Interface edits in a nanobody against a FeoC-like regulator

The target was a FeoC-like transcriptional regulator from Chromatiaceae, possibly a single domain of the protein, and the binder was a nanobody (VHH) of 119 residues.

Target sequence: MLADVRAYLRERPLASLQDIALHLKVPPEVAQELCAVWVRKGRAERIDCASGCANCQLCQGPPAELYRWRD

Starting nanobody: EVQLLESGGGLVQPGGSLRLSCAASGRTVSGFIMAWFRQAPGKERELVSEILPNGKTDYADSVKGRFTISRDNSKNTLYLQMNSLKPEDTAVYYCNALQVVGGFTKQYWGQGTLVTVSS

Modelled complex:
């Protein structure tokens, strides 16, 4: 599962938690825990898309939990 | 629907420079994450650089200090300035545009432009 998250994130500039959960066929809570492992290792970055932030045009809809791979 | 068209690839000697362009059509991409990927023969496609809507940039370690990503929202166009080119930079370079809508992401890819760095 961890390697699948790494491979998925490396194929794109960014992925949402919903994208990752759908890809892995797991609940969002499981996907979030897997992503958190990579973030704690310094190998992934979490980006929260919330109202009033510097990323206002990035998200068109509800707040989103986003991840990108860091080498 | 977004269409991406890369240009500017070619043959260049080691140490040379190239500037890649990616023209977006169909929609304005100023709110998208824009990125360059590359794929060398027999290797996995890898992220080279990305630029967020707020202008924040990031680079793969292998290209830091040599490549510069930029965007011109008035021309709906993404650029990659590649300096101090090395043979290991030889690859097909792809433009990527990514939008976050409804809690999901959607990617658009260009067809790629070939960069060959050889003596």
């Amino acid at each position: 599962m961890l390697a699948d998250v790494r491979a998925y994130l490396r194929e794109r500039p960014l992925a949402s938690l919903q994208d990752i959960a759908l890809h892995l066929k797991v609940p969002p809570e499981v996907a979030q825990e897997l992503c958190a492992v990579w973030v704690r290792k310094g190998r992934a970055e979490r980006i929260d898309c919330a109202s009033g932030c510097a990323n206002c045009q990035l998200c068109q809809g509800p707040p989103a939990e986003l991840y990108r791979w860091r080498d | 629907e977004v269409q991406l068209l890369e240009s500017g690839g070619g043959l260049v000697q080691p140490g040379g420079s190239l500037r890649l362009s990616c023209a977006a059509s169909g929609r304005t991409v100023s709110g998208f994450i824009m990125a360059w990927f590359r794929q060398a023969p027999g290797k996995e496609r890898e992220l080279v650089s990305e630029i967020l809507p707020n202008g924040k940039t990031d680079y793969a370690d292998s290209v830091k200090g040599r490549f510069t990503i930029s965007r011109d929202n008035s021309k709906n166009t993404l650029y990659l300035q590649m300096n101090s080119l090395k043979p290991e930079d030889t690859a097909v370079y792809y433009c990527n545009a990514l939008q976050v809508v409804g809690g999901f992401t959607k990617q658009y890819w260009g067809q790629g432009t070939l960069v060959t760095v050889s003596s």

The site comprised the target's stretch from Glu11 to Asp19, the long loop bearing Leu58, and Arg68 on a strand. Numbering ran sequentially along each chain and followed no antibody scheme. All structures and binding outcomes described here were predicted computationally, and none was measured. Each mutant was compared with the parent sequence, meaning the best design at that point.

1. On first inspection, p.Gly103Gln with p.Phe104Arg in CDR3 seemed to help predicted binding. Gln103 kept glycine's backbone hydrogen bond to target Ser16, while its side chain reached target Gln18 and Ala64 and hydrogen-bonded to the Pro63 backbone. Arg104 formed a salt bridge with target Asp19, against which phenylalanine had only packed. Either gain could have contributed, and both edits were carried forward.

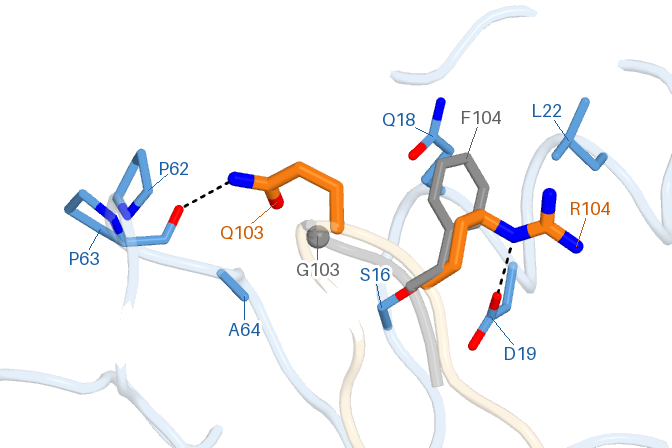
Edits p.Gly103Gln and p.Phe104Arg near target Ser16, Gln18, Asp19 and Pro63, with old side chains gray, new ones orange and target residues blue. These views use one predicted model apiece and draw its polar contacts as dashes; the text follows the consensus of the predictions, so the two can differ.

2. Versus the parent sequence, p.Arg104Phe with p.Gln107Phe was predicted to bind far worse. No reliable pose emerged. Since phenylalanine had occupied position 104 in the starting design, suspicion fell more on replacing polar Gln107, which had lain against target Arg12.

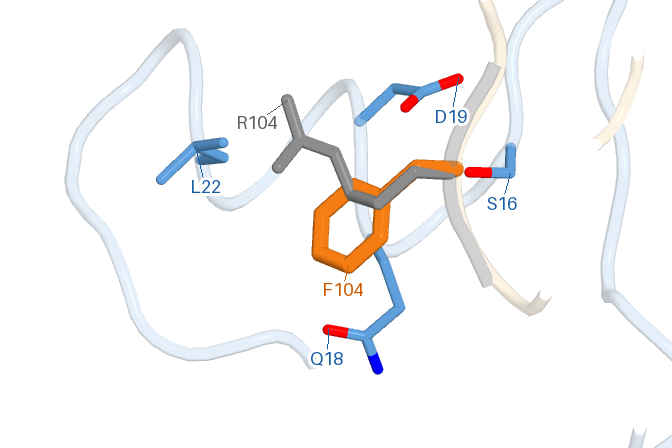
Edit p.Arg104Phe beside target Gln18, Asp19 and Leu22.

3. Judged against the parent sequence, p.Gly31Ser, p.Val100Asp and p.Arg104Thr conferred greatly diminished predicted binding, with an uncertain pose. Gly31 in CDR1 had only grazed the target, whereas Val100 in CDR3 had rested on target Leu58. A carboxylate plausibly suited that hydrophobic neighbor poorly, although the salt bridge from Arg104 was removed as well.

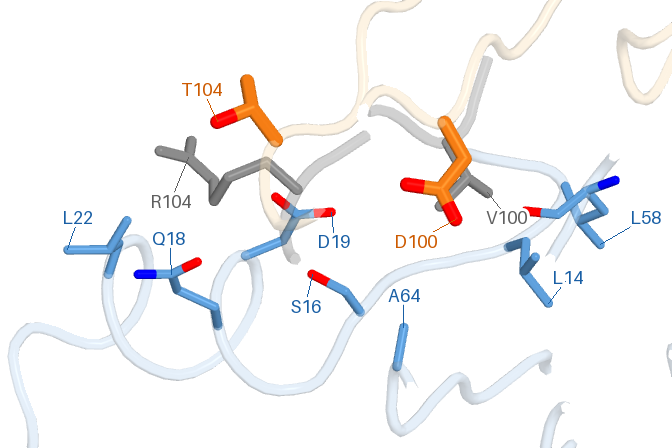
Edits p.Arg104Thr and p.Val100Asp, laid onto the parent's pose, near target Gln18, Asp19 and Leu58.

4. Together, p.Val100Leu and p.Gln107Arg made modelled binding much weaker. The nanobody could not be placed with confidence. Leucine might have crowded the contact between Val100 and target Leu58, or Arg107 might have been repelled by target Arg12.

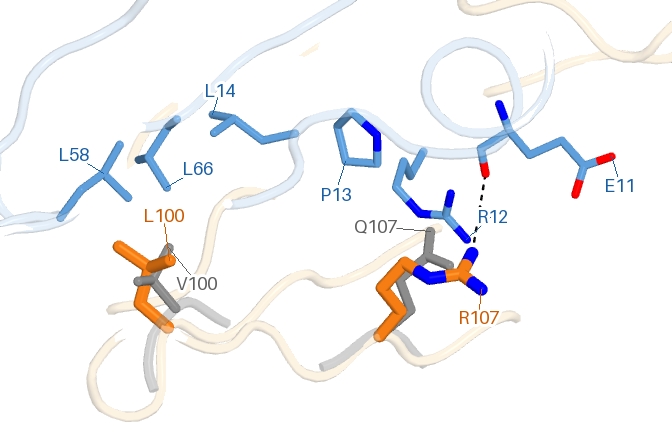
Edits p.Gln107Arg and p.Val100Leu with target Arg12, Leu58 and Leu66.

5. With p.Asp58Trp and p.Thr105Ser, predicted affinity fell sharply. In CDR2, Trp58 scarcely reached target Arg68, the former salt-bridge partner of Asp58. In CDR3, Ser105 preserved the hydrogen bonds to target Asp19 but lost threonine's packing against it, hinting that the methyl group mattered. New framework contacts with target Arg6 and Arg10 suggested a shifted pose.

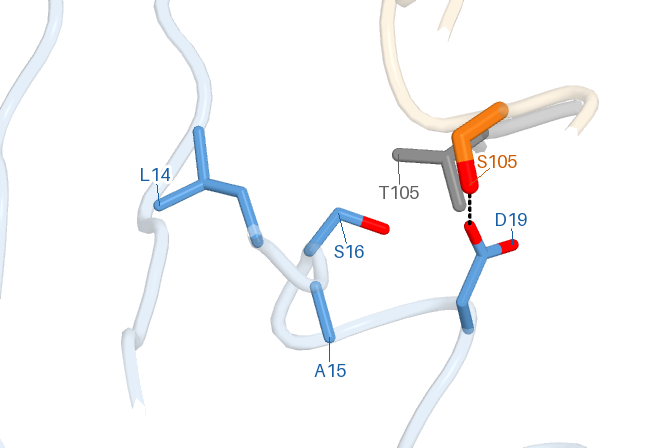
Edit p.Thr105Ser beside target Ala15, Ser16 and Asp19.

6. Introducing p.Ser30Gln and p.Arg104Thr greatly lowered the expected affinity and left no dependable pose. Ser30 in CDR1 had merely brushed target Gln57. Short, branched threonine perhaps could not cover target Gln18 as arginine and phenylalanine had, although it was never tested alone.

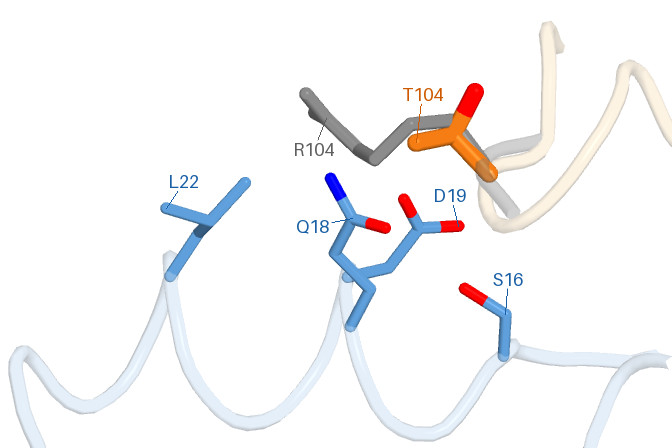
Edit p.Arg104Thr facing target Gln18, Asp19 and Leu22.

7. At first sight, p.Leu98Thr with p.Thr105Lys seemed to hurt predicted binding severely. The pose was unresolved. Leu98 in CDR3 had covered target Pro13 and Leu14, a nonpolar patch probably less suited to a smaller, polar residue. Lysine, though opposite in charge to target Asp19, could hardly have copied threonine's short-range hydrogen bond.

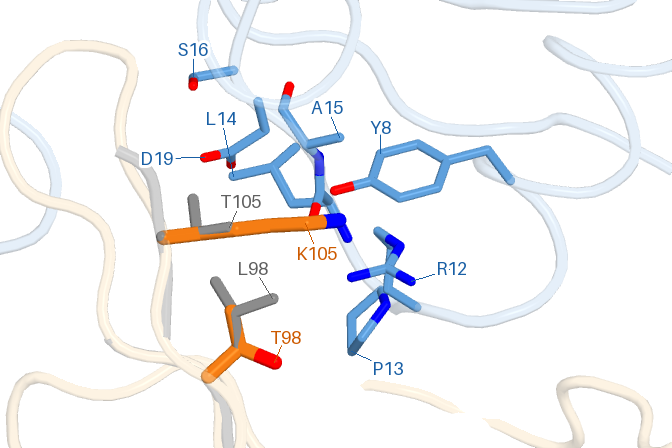
Edits p.Thr105Lys and p.Leu98Thr, superimposed on the parent's pose, near target Pro13, Leu14 and Asp19.

8. Relative to the parent sequence, the mutant carrying p.Asp58Lys, p.Val100Arg and p.Thr105Lys was predicted to bind far worse. No trustworthy complex was obtained. Positive charges replaced the partners of target Arg68, Leu58 and Asp19, respectively, so charge repulsion, poorer hydrophobic packing and a lost hydrogen bond were all possible causes.

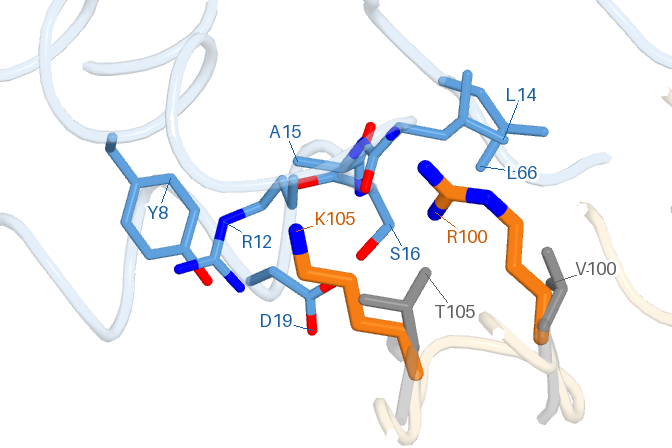
Edits p.Thr105Lys and p.Val100Arg, placed on the parent's pose, near target Leu14, Asp19 and Leu66.

9. Compared with the parent sequence, p.Ile33Leu, p.Asn54Thr and p.Arg104Phe conferred improved predicted binding. Leu33 in CDR1 added target Pro13 to isoleucine's contacts with Leu14 and Leu58. In CDR2, Thr54 met target Gln57 where asparagine had lacked a stable partner, and Leu52 and Pro53 settled against target Leu58. Phe104 still covered target Gln18 but gave up the salt bridge, which broader packing apparently outweighed. All three edits were carried forward.

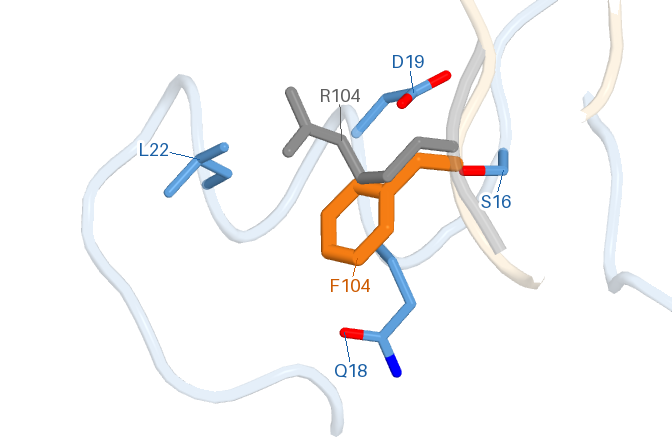
Edit p.Arg104Phe alongside target Ser16, Gln18, Asp19 and Leu22.

10. The edits p.Gly31Ser and p.Asp58Asn made modelled binding essentially no different. Ser31, like glycine, stayed at the fringe of the interface. Asn58 lay against target Arg68 without a salt bridge, suggesting that this charge pair was dispensable. The parent sequence was retained.

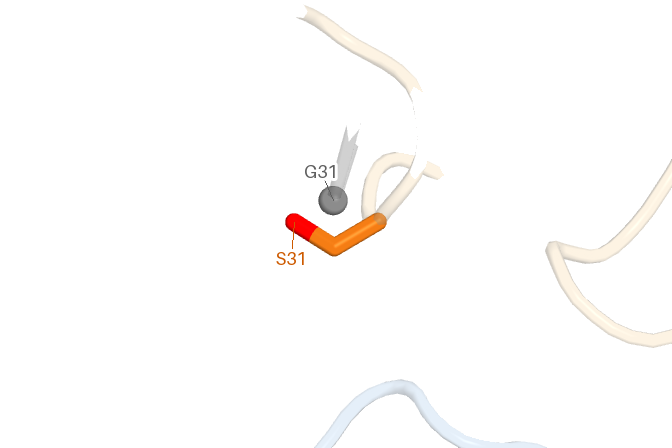
Edit p.Gly31Ser, with no target residue near enough to be drawn.

11. With p.Gly31Arg, p.Asp58Ser and p.Phe104Tyr, predicted affinity stayed about where it was. Even arginine at position 31 only skimmed the target. Ser58 replaced the salt bridge to target Arg68 with a hydrogen bond, and Tyr104 kept an aromatic ring on target Gln18 while also touching Asp19. These substitutions appeared tolerable but were not kept.

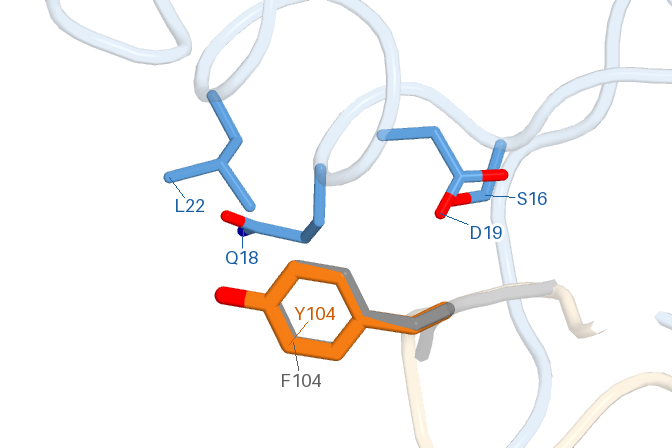
Edit p.Phe104Tyr next to target Gln18, Asp19 and Leu22.

12. Introducing p.Leu98His, p.Gln103Val and p.Thr105Leu lowered the computed affinity steeply, and the pose became uncertain. Histidine brought polarity to the target's Pro13–Leu14 patch. Valine lacked the amide with which Gln103 could bond to the backbone of target Pro62 and Pro63, and leucine had no hydroxyl for target Asp19. These effects could not be separated.

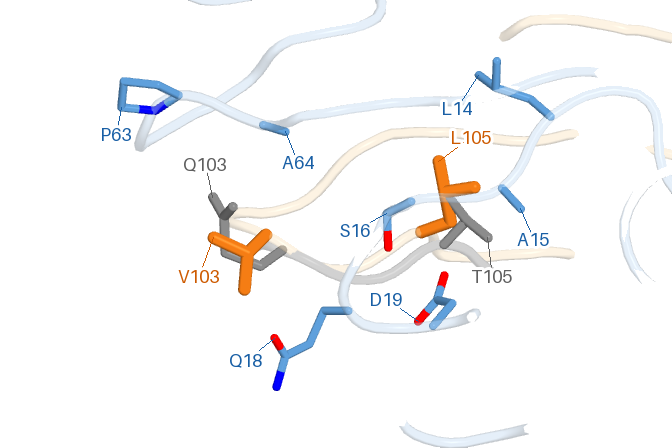
Edits p.Gln103Val and p.Thr105Leu among target Ser16, Gln18, Asp19 and Pro63.

13. An initial look at p.Phe32Tyr with p.Leu98Gly suggested severe harm to predicted binding. Position 32 in CDR1 remained marginal, but Gly98 lost leucine's contacts with target Pro13 and Leu14. The nanobody's Leu33 and Leu52 also left target Leu58, and Thr54 left Gln57. Removing a central hydrophobic side chain had probably loosened the surrounding interface.

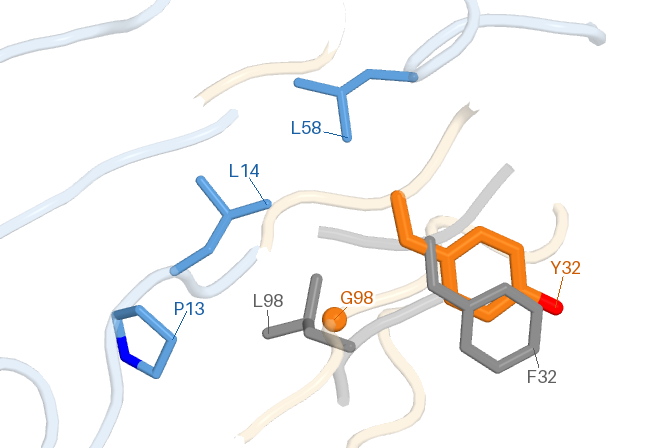
Edits p.Leu98Gly and p.Phe32Tyr with target Pro13, Leu14 and Leu58.

14. Against the parent sequence, p.Phe32Met with p.Asn96Lys was expected to bind far worse. No convincing pose was found. Asn96, at the base of CDR3, had lain against target Pro13, where a long, charged lysine may have fitted poorly. Although Phe32 hardly met the target, it might have supported the shape of CDR1.

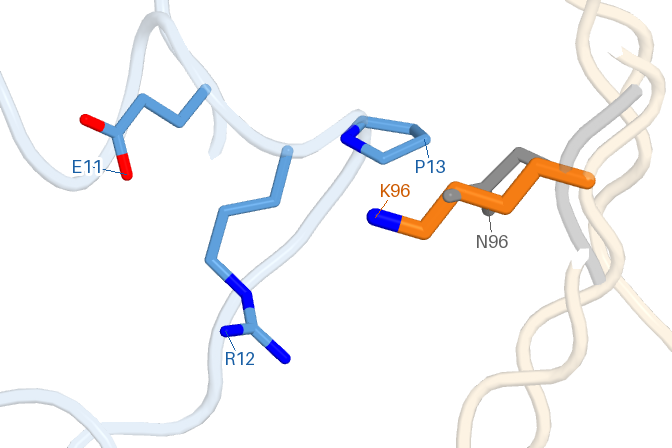
Edit p.Asn96Lys near target Glu11, Arg12 and Pro13.

15. Set against the parent sequence, p.Pro53Leu, p.Phe104Tyr and p.Thr105Ser conferred much poorer predicted binding, without a settled pose. Tyr104 had been tolerated in mutant 11. The likelier causes were therefore the loss of rigid Pro53, which had rested on target Gln57 and Leu58, or of the Thr105 methyl group beside target Asp19.

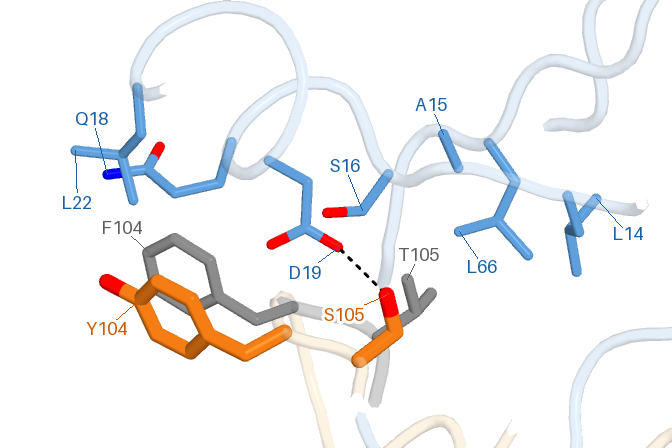
Edits p.Thr105Ser and p.Phe104Tyr near target Ser16, Gln18 and Asp19.

16. The pair p.Phe32Trp and p.Thr105Leu made modelled binding far weaker. Trp32 had no lasting target contact. Leu105 reached target Leu14 and Ala15 and kept the backbone hydrogen bond to Asp19, but lost the side-chain bond. Contacts with target Gln57 and Leu58 also thinned. The added hydrophobic contact seemingly could not replace the hydroxyl, though tryptophan may have shared responsibility.

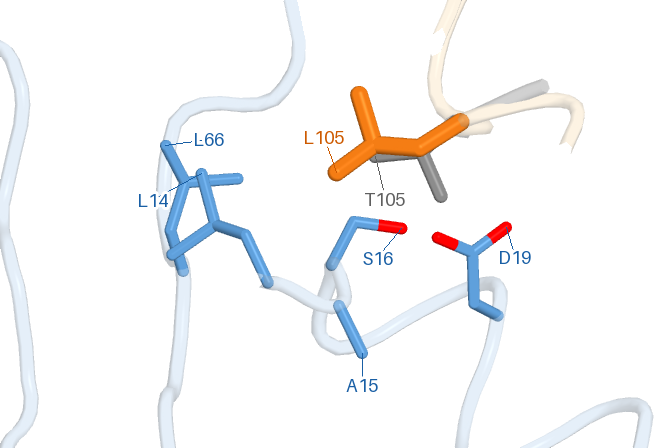
Edit p.Thr105Leu with target Leu14, Ala15 and Asp19.

17. With p.Leu52Tyr and p.Asp58Ile in CDR2, predicted affinity rose. Tyr52 took over leucine's contact with target Leu58, from which the nanobody's Leu33 withdrew. Ile58 exchanged the salt bridge for packing on target Arg68, which remained paired with the nanobody's Glu50. The larger ring, or nonpolar contact along the arginine, may have improved the fit. Both edits were kept.

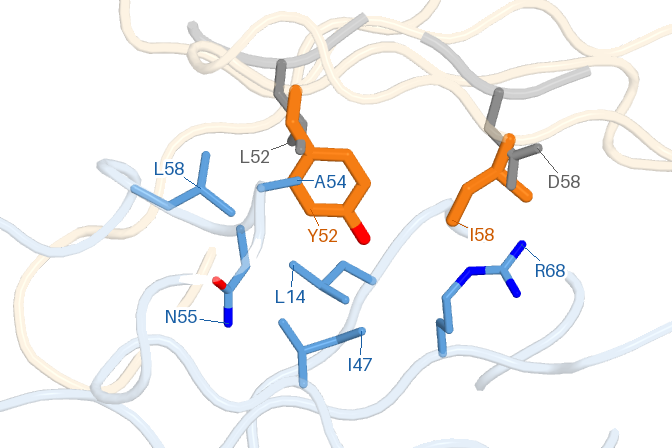
Edits p.Leu52Tyr and p.Asp58Ile near target Ile47, Leu58 and Arg68.

Mutant 17 was the best design overall, with a confidently modelled interface and far better predicted binding than the starting nanobody. It carried p.Ile33Leu, p.Leu52Tyr, p.Asn54Thr, p.Asp58Ile and p.Gly103Gln, while position 104 had returned to phenylalanine.

Final nanobody: EVQLLESGGGLVQPGGSLRLSCAASGRTVSGFLMAWFRQAPGKERELVSEIYPTGKTIYADSVKGRFTISRDNSKNTLYLQMNSLKPEDTAVYYCNALQVVGQFTKQYWGQGTLVTVSS

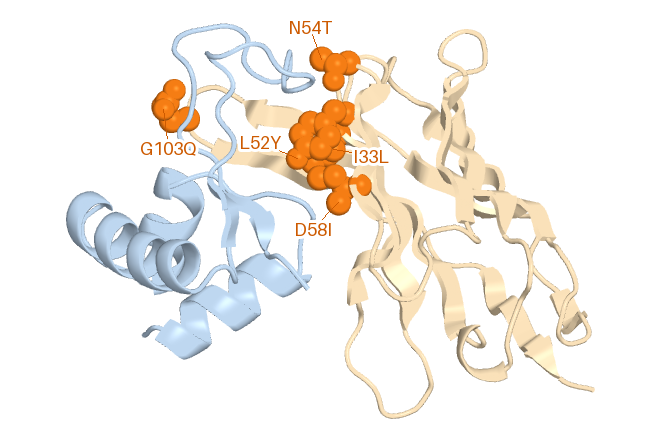
The whole final complex, with the target pale blue, the nanobody pale orange and side chains differing from the start as orange spheres.

Because edits always came in groups, preferences at single positions remained inferences. The predictions favored close, largely nonpolar cover of target Pro13 and Leu14, centered on the nanobody's Leu33 and Leu98, with Ala35, Phe37 and Asn96 around Pro13. Target Leu58 was best served by Tyr52, Pro53 and Val100, with Thr54 hydrogen-bonding to the backbone of nearby target Ala54. At the polar edge, the predictions favored Gln103 for bonds to target Ser16 and Pro62, a large side chain at 104 over target Gln18, and threonine at 105, offering both a hydroxyl and a methyl group beside target Asp19. Target Arg68 paired with Glu50 and needed no second acid at nanobody position 58, while position 31 tolerated varied side chains.

The predictions argued against polar or small residues at nanobody position 98, charge or added bulk at 96 and 100, threonine at 104, and replacement of Thr105. Every mutant altering Phe32, Pro53 or Gln107 also fared much worse, so these too appeared safest left unchanged.